# A nanobody for an acidic, helical face of a HEPN domain protein

The target, a HEPN domain-containing protein from the Bacteroidota/Chlorobiota group, poses a mixed chemical problem. Its largely helical binding site places a run of glutamates beside exposed aliphatic side chains and a few lysines. A binder has to cover the nonpolar surface while finding partners for the carboxylates it shields from water.

Target sequence: MLTKEEHIEYWINSAEEDWKAVYSLLKGKNYVQALFFGHLVLEKISKAIWVKHNESNIPPKIHNILKLLSQTPVNLNQEQQEYLIEVNKFQLEGRYPDYLNNIFKICTLEYTENSLKKIDEIRVCLIKNLL

Starting nanobody: QVQLQESGGGLVQAGGSLRLSCAASGRTFIILAMGWFRQAPGKEREFVAAVNLITGRTYYADSVKGRFTISRDNAKNTVFLQMNSLKPEDTAVYYCAGNESIKNLRLLEAYDYWGKGTQVTVSS

Predicted complex (target, then binder):
Amino acid sequence: MLTKEEHIEYWINSAEEDWKAVYSLLKGKNYVQALFFGHLVLEKISKAIWVKHNESNIPPKIHNILKLLSQTPVNLNQEQQEYLIEVNKFQLEGRYPDYLNNIFKICTLEYTENSLKKIDEIRVCLIKNLL
Amino acid sequence: QVQLQESGGGLVQAGGSLRLSCAASGRTFIILAMGWFRQAPGKEREFVAAVNLITGRTYYADSVKGRFTISRDNAKNTVFLQMNSLKPEDTAVYYCAGNESIKNLRLLEAYDYWGKGTQVTVSS
């Protein structure tokens, strides 16, 4: 049986591997996929935070990052909350190809790089809450 | 970037104790683990101890288990190495290291940031 610390380490390690994949996807010009993995990184770090602050070691099976964080002491400012609403859309839109056609036109290099910069800022903020 | 500064080294008789400190400055939030390594004259740098700054999990080389204790103060971005029951074989330059990951904390190659080192000399 994994300890609470080992569960937290699992989510952090998994998020680190996905963050490396974001870089590779961006370099390969797979912009929608890079944003999908960017969301996944934030989700996994949020699950690590959830495990740290809750009695259970098994976080809820949900993808909404704000919902996960609502069950933790983490405080995000209004701008960060609004951006996380946008980021959550990447999870749905990356899974459902019919919606993907509209997003493909929006996900230029510039849009993707700007979005990943914001994702990285939130990632750092969430990591700080784990320290 | 990140700067690491060791302190607390010196000369001590066998059986004595020393406490090393390592203060991190700069973009310290990117450091997720910290460790201590040492290098004796004519030898390669070897792992001593490490701590995962997220979970507090600690790791020790077999040669120091039970004698050395690594601890941390995240609020001050500082780790400590309490060295008890010192032996002449512990004589070395001790280096503080910082890792942007929590993986492979025993491996020298895993660490991205290094201090300049502090000399520890244990006389018989």

All structures and outcomes here are model predictions, with no experiment behind them. Residues are numbered sequentially along each chain, without an antibody numbering scheme. Every substitution is in the nanobody, and each variant is compared with the parent sequence, meaning the best design so far.

## 1. N52D, L53G and I102G

In CDR2, N52 hydrogen-bonds to the target's E9 and L53 grazes its L131. In CDR3, I102 rests against target E9, I12 and N13. The variant is predicted to weaken binding greatly, and the model cannot place it reliably. Aspartate would bring a negative charge up to E9, while the glycines remove nonpolar bulk and loosen both loops. Any of these could be responsible.

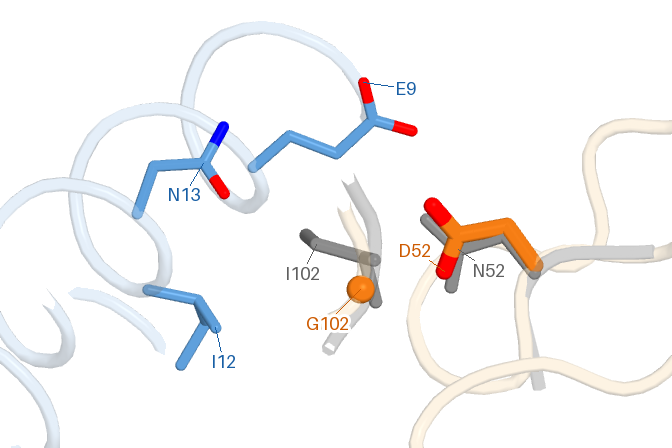
I102G and N52D, laid onto the parent's pose near target E9, I12 and N13, with old side chains gray, new ones orange and target residues blue. In every panel, a dashed line is a polar contact in that particular model; a bond that most other predictions lack is treated as absent in the text.

## 2. E100P and L107D

Neither E100 nor L107, both in CDR3, makes a lasting contact with the target. Together the substitutions are predicted to strengthen binding, and this variant becomes the parent sequence. P100 just brushes the target's E16 and D107 stays out of contact, so the contacts explain little. Proline may stiffen the loop, and losing E100 removes a negative charge near an acidic helix, but its contribution cannot be separated from that of L107D.

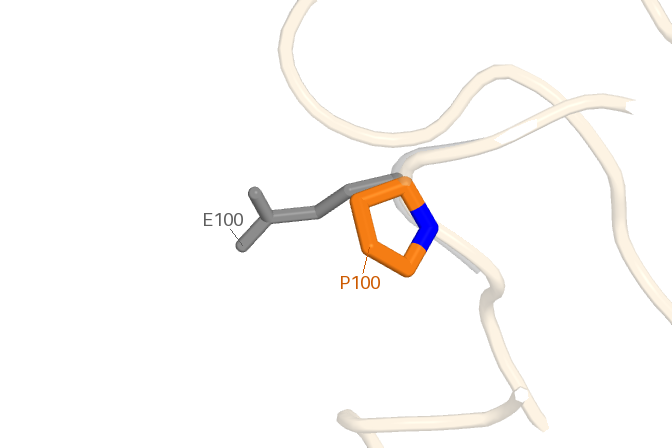
E100P, with no target residue close enough to be drawn.

## 3. F29T, N52L and R57P

F29 in CDR1 lies against the target's V124 and K128. In CDR2, N52 hydrogen-bonds to target E9, and R57 forms salt bridges with E6 and E9. Predicted binding weakens sharply, and no credible complex emerges. Threonine covers less surface than an aromatic ring, and neither leucine nor proline has a side chain that can satisfy a carboxylate, so the binder probably loses its hold on both parts of the site.

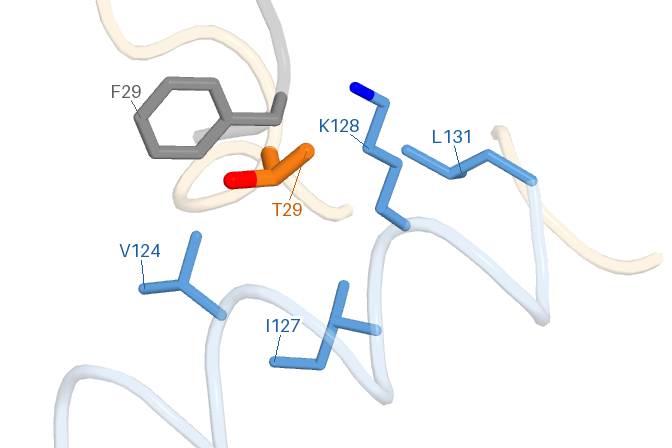
F29T beside target V124, I127, K128 and L131.

## 4. I31L and L32I

These CDR1 neighbors both meet the target's L131, I31 lightly and L32 more fully. Exchanging them is predicted to weaken binding severely, leaving the binder's position uncertain. The composition is unchanged, which points to shape. Isoleucine branches closer to the backbone than leucine does, and the swap may disturb the loop or its fit against L131.

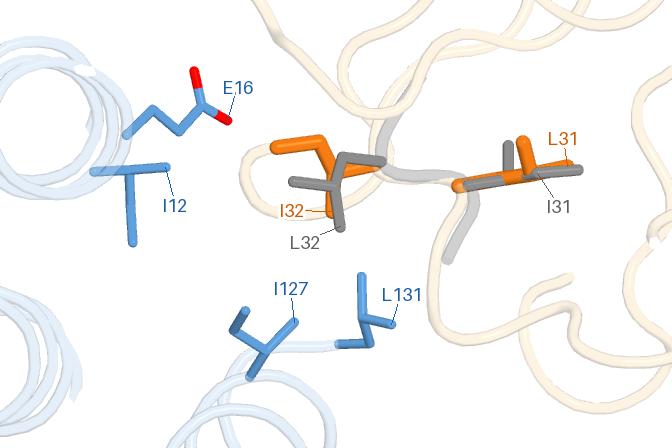
L32I and I31L, with target I12, E16, I127 and L131.

## 5. T55Y and K103H

T55 in CDR2 nestles among the target's E5, I8 and E9 and hydrogen-bonds to E9. K103 in CDR3 lies along target N13 and forms a salt bridge with E17. The prediction is for much weaker binding, with no dependable docking. Tyrosine is probably too large for the space threonine fills, and histidine, shorter than lysine and mostly neutral, is a poor replacement in a salt bridge.

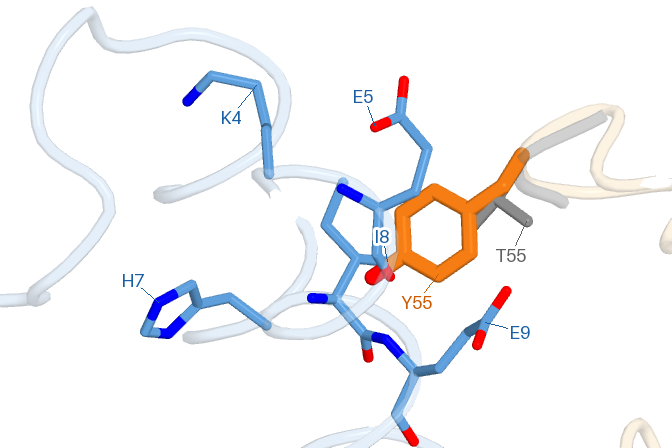
T55Y laid onto the parent's pose, beside target E5, I8 and E9.

## 6. I102N and K103D

I102 covers the target's E9, I12 and N13, next to the salt bridge from K103 to target E17. This pair is predicted to weaken binding greatly. N102 still touches E9 and I12 and gains a backbone hydrogen bond with target E16, but D103 only skims N13 and the salt bridge is gone. Elsewhere, L32 leaves target L131 and R57 loses target E6. One new hydrogen bond apparently cannot repay lost nonpolar cover and a carboxylate among glutamates.

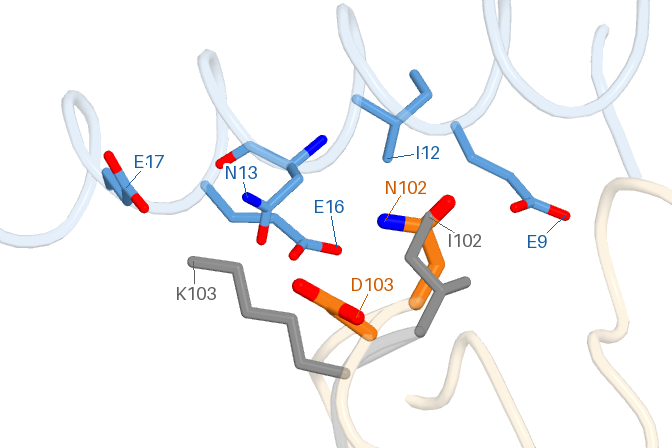
I102N and K103D facing target E9, I12, N13, E16 and E17.

## 7. T55R and Y59R

Both positions are in CDR2, where T55 fits against the target's E5, I8 and E9, and Y59 makes only glancing contact with E9. With both arginines in place, binding is predicted to weaken drastically and the model finds no convincing arrangement. Positive charge should suit this surface, so crowding is the likelier problem. Like tyrosine, arginine may be too big for position 55.

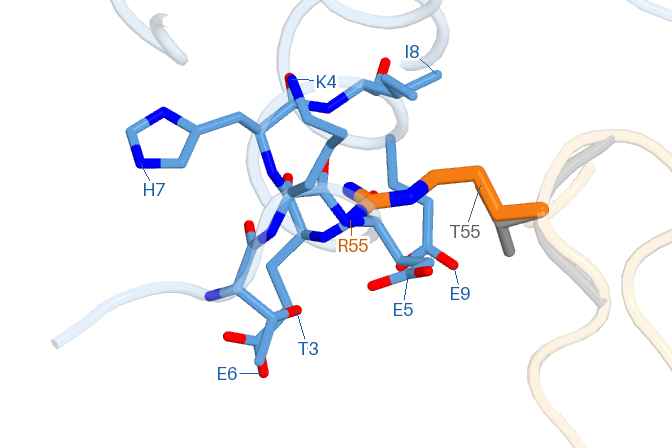
T55R laid onto the parent's pose, near target E5, E6, I8 and E9.

## 8. I31L, L32I and N99K

The swap of I31 and L32, which both touch the target's L131, returns with a substitution at N99, a CDR3 residue with no persistent target contact. The variant is predicted to weaken binding. L31 grazes L131, and I32 only brushes target I127 and L131, suggesting a looser fit than L32 gave. The loss is smaller than in variant 4, which differs only by lacking N99K. K99 does not engage the target, so its help may come through overall charge or loop shape.

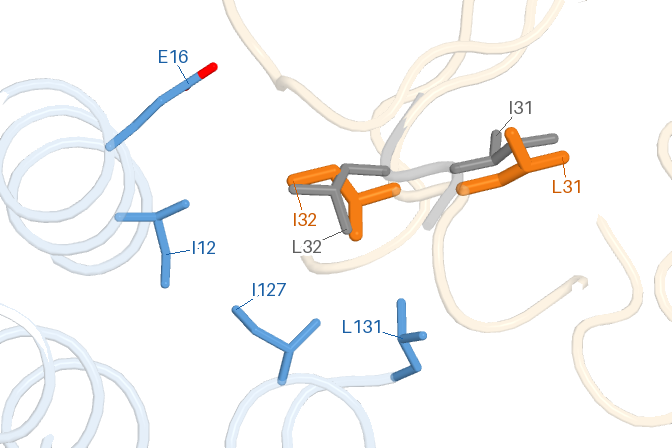
L32I and I31L near target I12, E16, I127 and L131.

## 9. I31H and N52A

I31 sits at the edge of the target's L131, and N52 hydrogen-bonds to its E9. Weaker binding is predicted here. H31 keeps a faint contact with L131, while A52 scarcely reaches E9 and has no side-chain donor. CDR1 also rearranges, with F29 leaving target V124 and K128 and L32 leaving L131. New contacts, from binder I30 to target V124 and I127 and from binder I54 to L131, seem not to make up for that shift and the missing hydrogen bond.

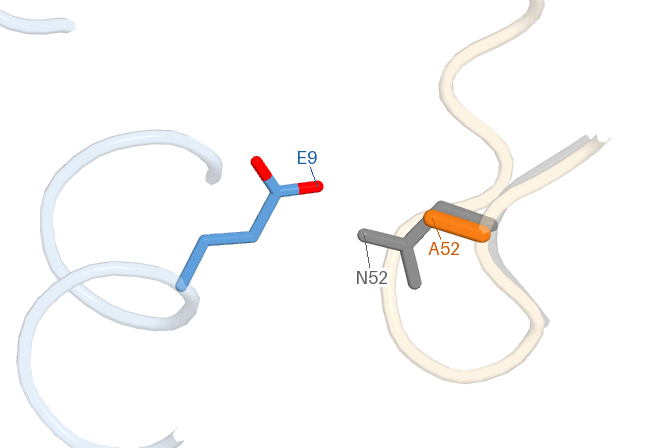
N52A beside target E9.

## 10. N52Y, I54F and T55R

In CDR2, N52 and T55 both hydrogen-bond to the target's E9, while I54 sits against its I12 and L130. The three substitutions are predicted to weaken binding by a wide margin, and the complex has no well-defined geometry. Each adds bulk to a loop already close to the target, so overcrowding and the loss of the hydrogen bonds to E9 are plausible causes.

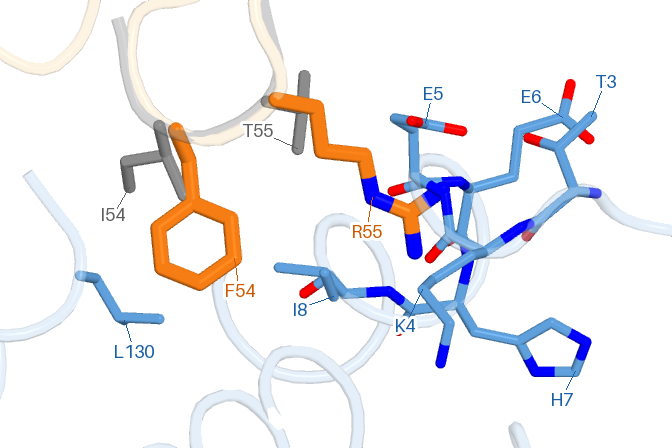
I54F and T55R laid onto the parent's pose, near target E5, I8 and L130.

## 11. N52K, I102L and K103E

N52 hydrogen-bonds to the target's E9, I102 covers its E9, I12 and N13, and K103 pairs with its E17. The combination is predicted to weaken binding. K52 forms a salt bridge with E9, L102 keeps the contacts of isoleucine, and E103 hydrogen-bonds to N13 but cannot pair with E17. Binder I54 and N74 settle against target L131, and R57 against E5, while L32 loses L131 and S101 loses its hydrogen bond to target E16. The charge reversal at 103 is a likely cost, though it is not tested alone.

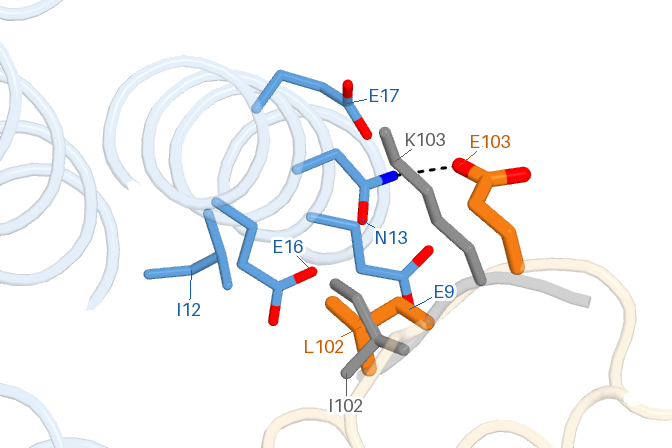
I102L and K103E facing target E9, I12, N13, E16 and E17.

## 12. L53F, Y59R and N99K

L53 lightly touches the target's L131, Y59 lightly touches its E9, and N99 has no stable target contact. These substitutions are predicted to strengthen binding, and all three pass into the parent sequence. F53 brushes target L130 and L131, while R59 and K99 form no lasting contacts. Binder R57 now leans on target E5, and I54 loses target I12.

These small shifts do not clearly explain the gain. Added positive charge may attract the acidic face from a distance, consistent with the effect of N99K in variant 8. That R59 is accepted here also makes T55R the likelier problem in variant 7.

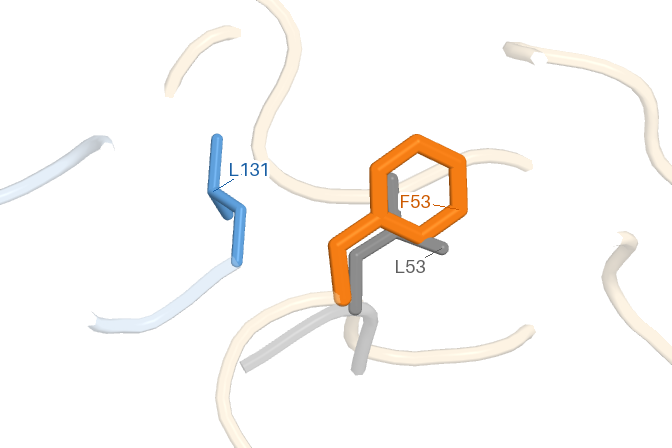
L53F beside target L131.

## 13. F53E, S101D and I102G

F53 borders the target's L130 and L131, S101 hydrogen-bonds to its E16, and I102 lies over its E9, I12 and N13. A steep weakening of binding is predicted, with no reliable placement of the binder. Glutamate would put charge beside two leucines, aspartate would probably repel E16, and glycine again strips away the nonpolar side chain at 102.

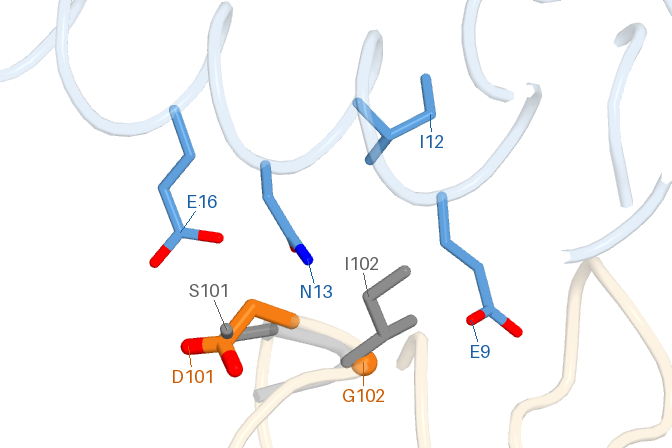
I102G and S101D laid onto the parent's pose, near target E9, I12, N13 and E16.

## 14. N52D, F53L and S101P

N52 and S101 hydrogen-bond to the target's E9 and E16 respectively, and F53 skims its L130 and L131. The variant is predicted to bind far more weakly, and the model settles on no trustworthy complex. F53L only restores the starting residue, so suspicion falls mainly on the other two. Aspartate would face a like charge, and proline has neither a hydroxyl nor a backbone NH to offer E16.

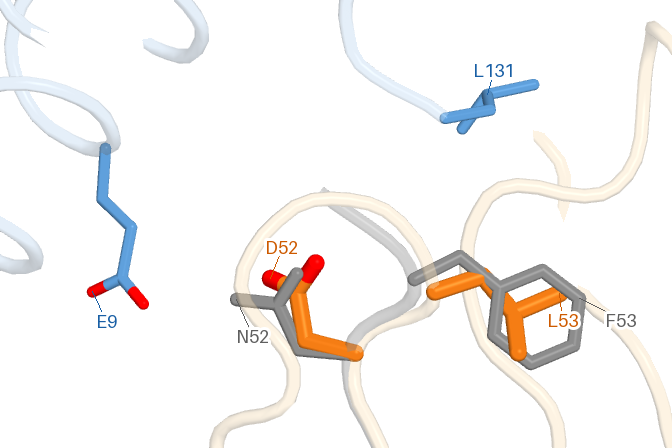
N52D and F53L laid onto the parent's pose, with target E9 and L131.

## 15. F29V, I54L and I102Y

F29 rests on the target's V124 and K128, I54 on its L130, and I102 on its E9, I12 and N13. These substitutions are predicted to weaken binding substantially, and the binder's placement is again unreliable. All three positions stay largely nonpolar, so size and shape probably matter. Valine covers less than phenylalanine, leucine moves the branch point, and tyrosine may crowd the helix.

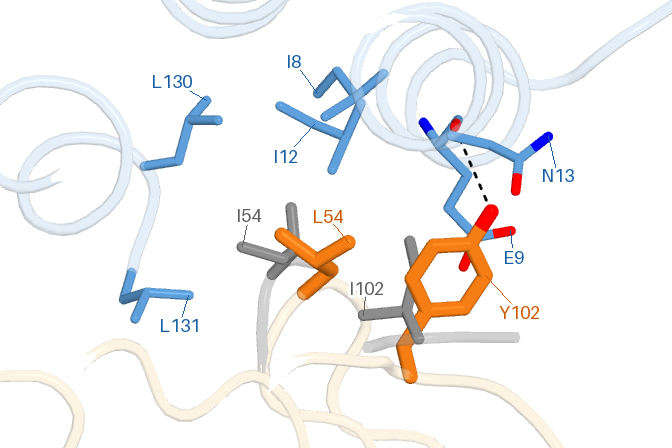
I102Y and I54L among target I8, E9, I12, N13, L130 and L131.

## What the target asks of a binder

The best design is variant 12, which carries L53F, Y59R, N99K, E100P and L107D. It is predicted to bind much more strongly than the starting nanobody, although confidence in its modelled interface is only moderate.

Final nanobody: QVQLQESGGGLVQAGGSLRLSCAASGRTFIILAMGWFRQAPGKEREFVAAVNFITGRTRYADSVKGRFTISRDNAKNTVFLQMNSLKPEDTAVYYCAGKPSIKNLRDLEAYDYWGKGTQVTVSS

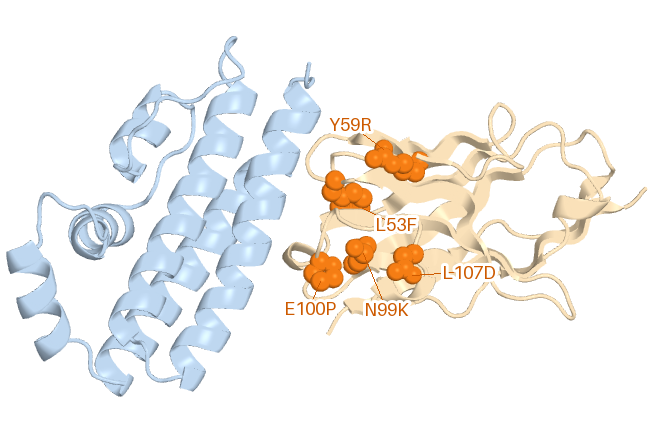
The final complex, with the target pale blue, the binder pale orange and side chains that differ from the start as orange spheres.

On the acidic helix, the predictions favor compact hydrogen-bond donors close in and long basic side chains at either end. Binder N52 and T55 hydrogen-bond to target E9, and S101 to E16. Binder R57 lies against target E5 and pairs with E9, while K103 pairs with E17 despite the like charge of target K20 nearby.

For nonpolar cover, they favor an aromatic ring at binder position 29 over target V124 and K128, leucine at 32 against L131, and isoleucines at 54 against L130 and at 102 across E9, I12 and N13.

The predictions argue against acidic residues at binder positions 52, 101 and 103, bulky ones at 55, glycine at 102, and swapping the side chains at 31 and 32. Because substitutions always come in groups, these preferences are inferences. Both predicted gains come from positions with little or no direct contact, so the favored approach is to keep the central contacts and adjust charge and loop shape around them.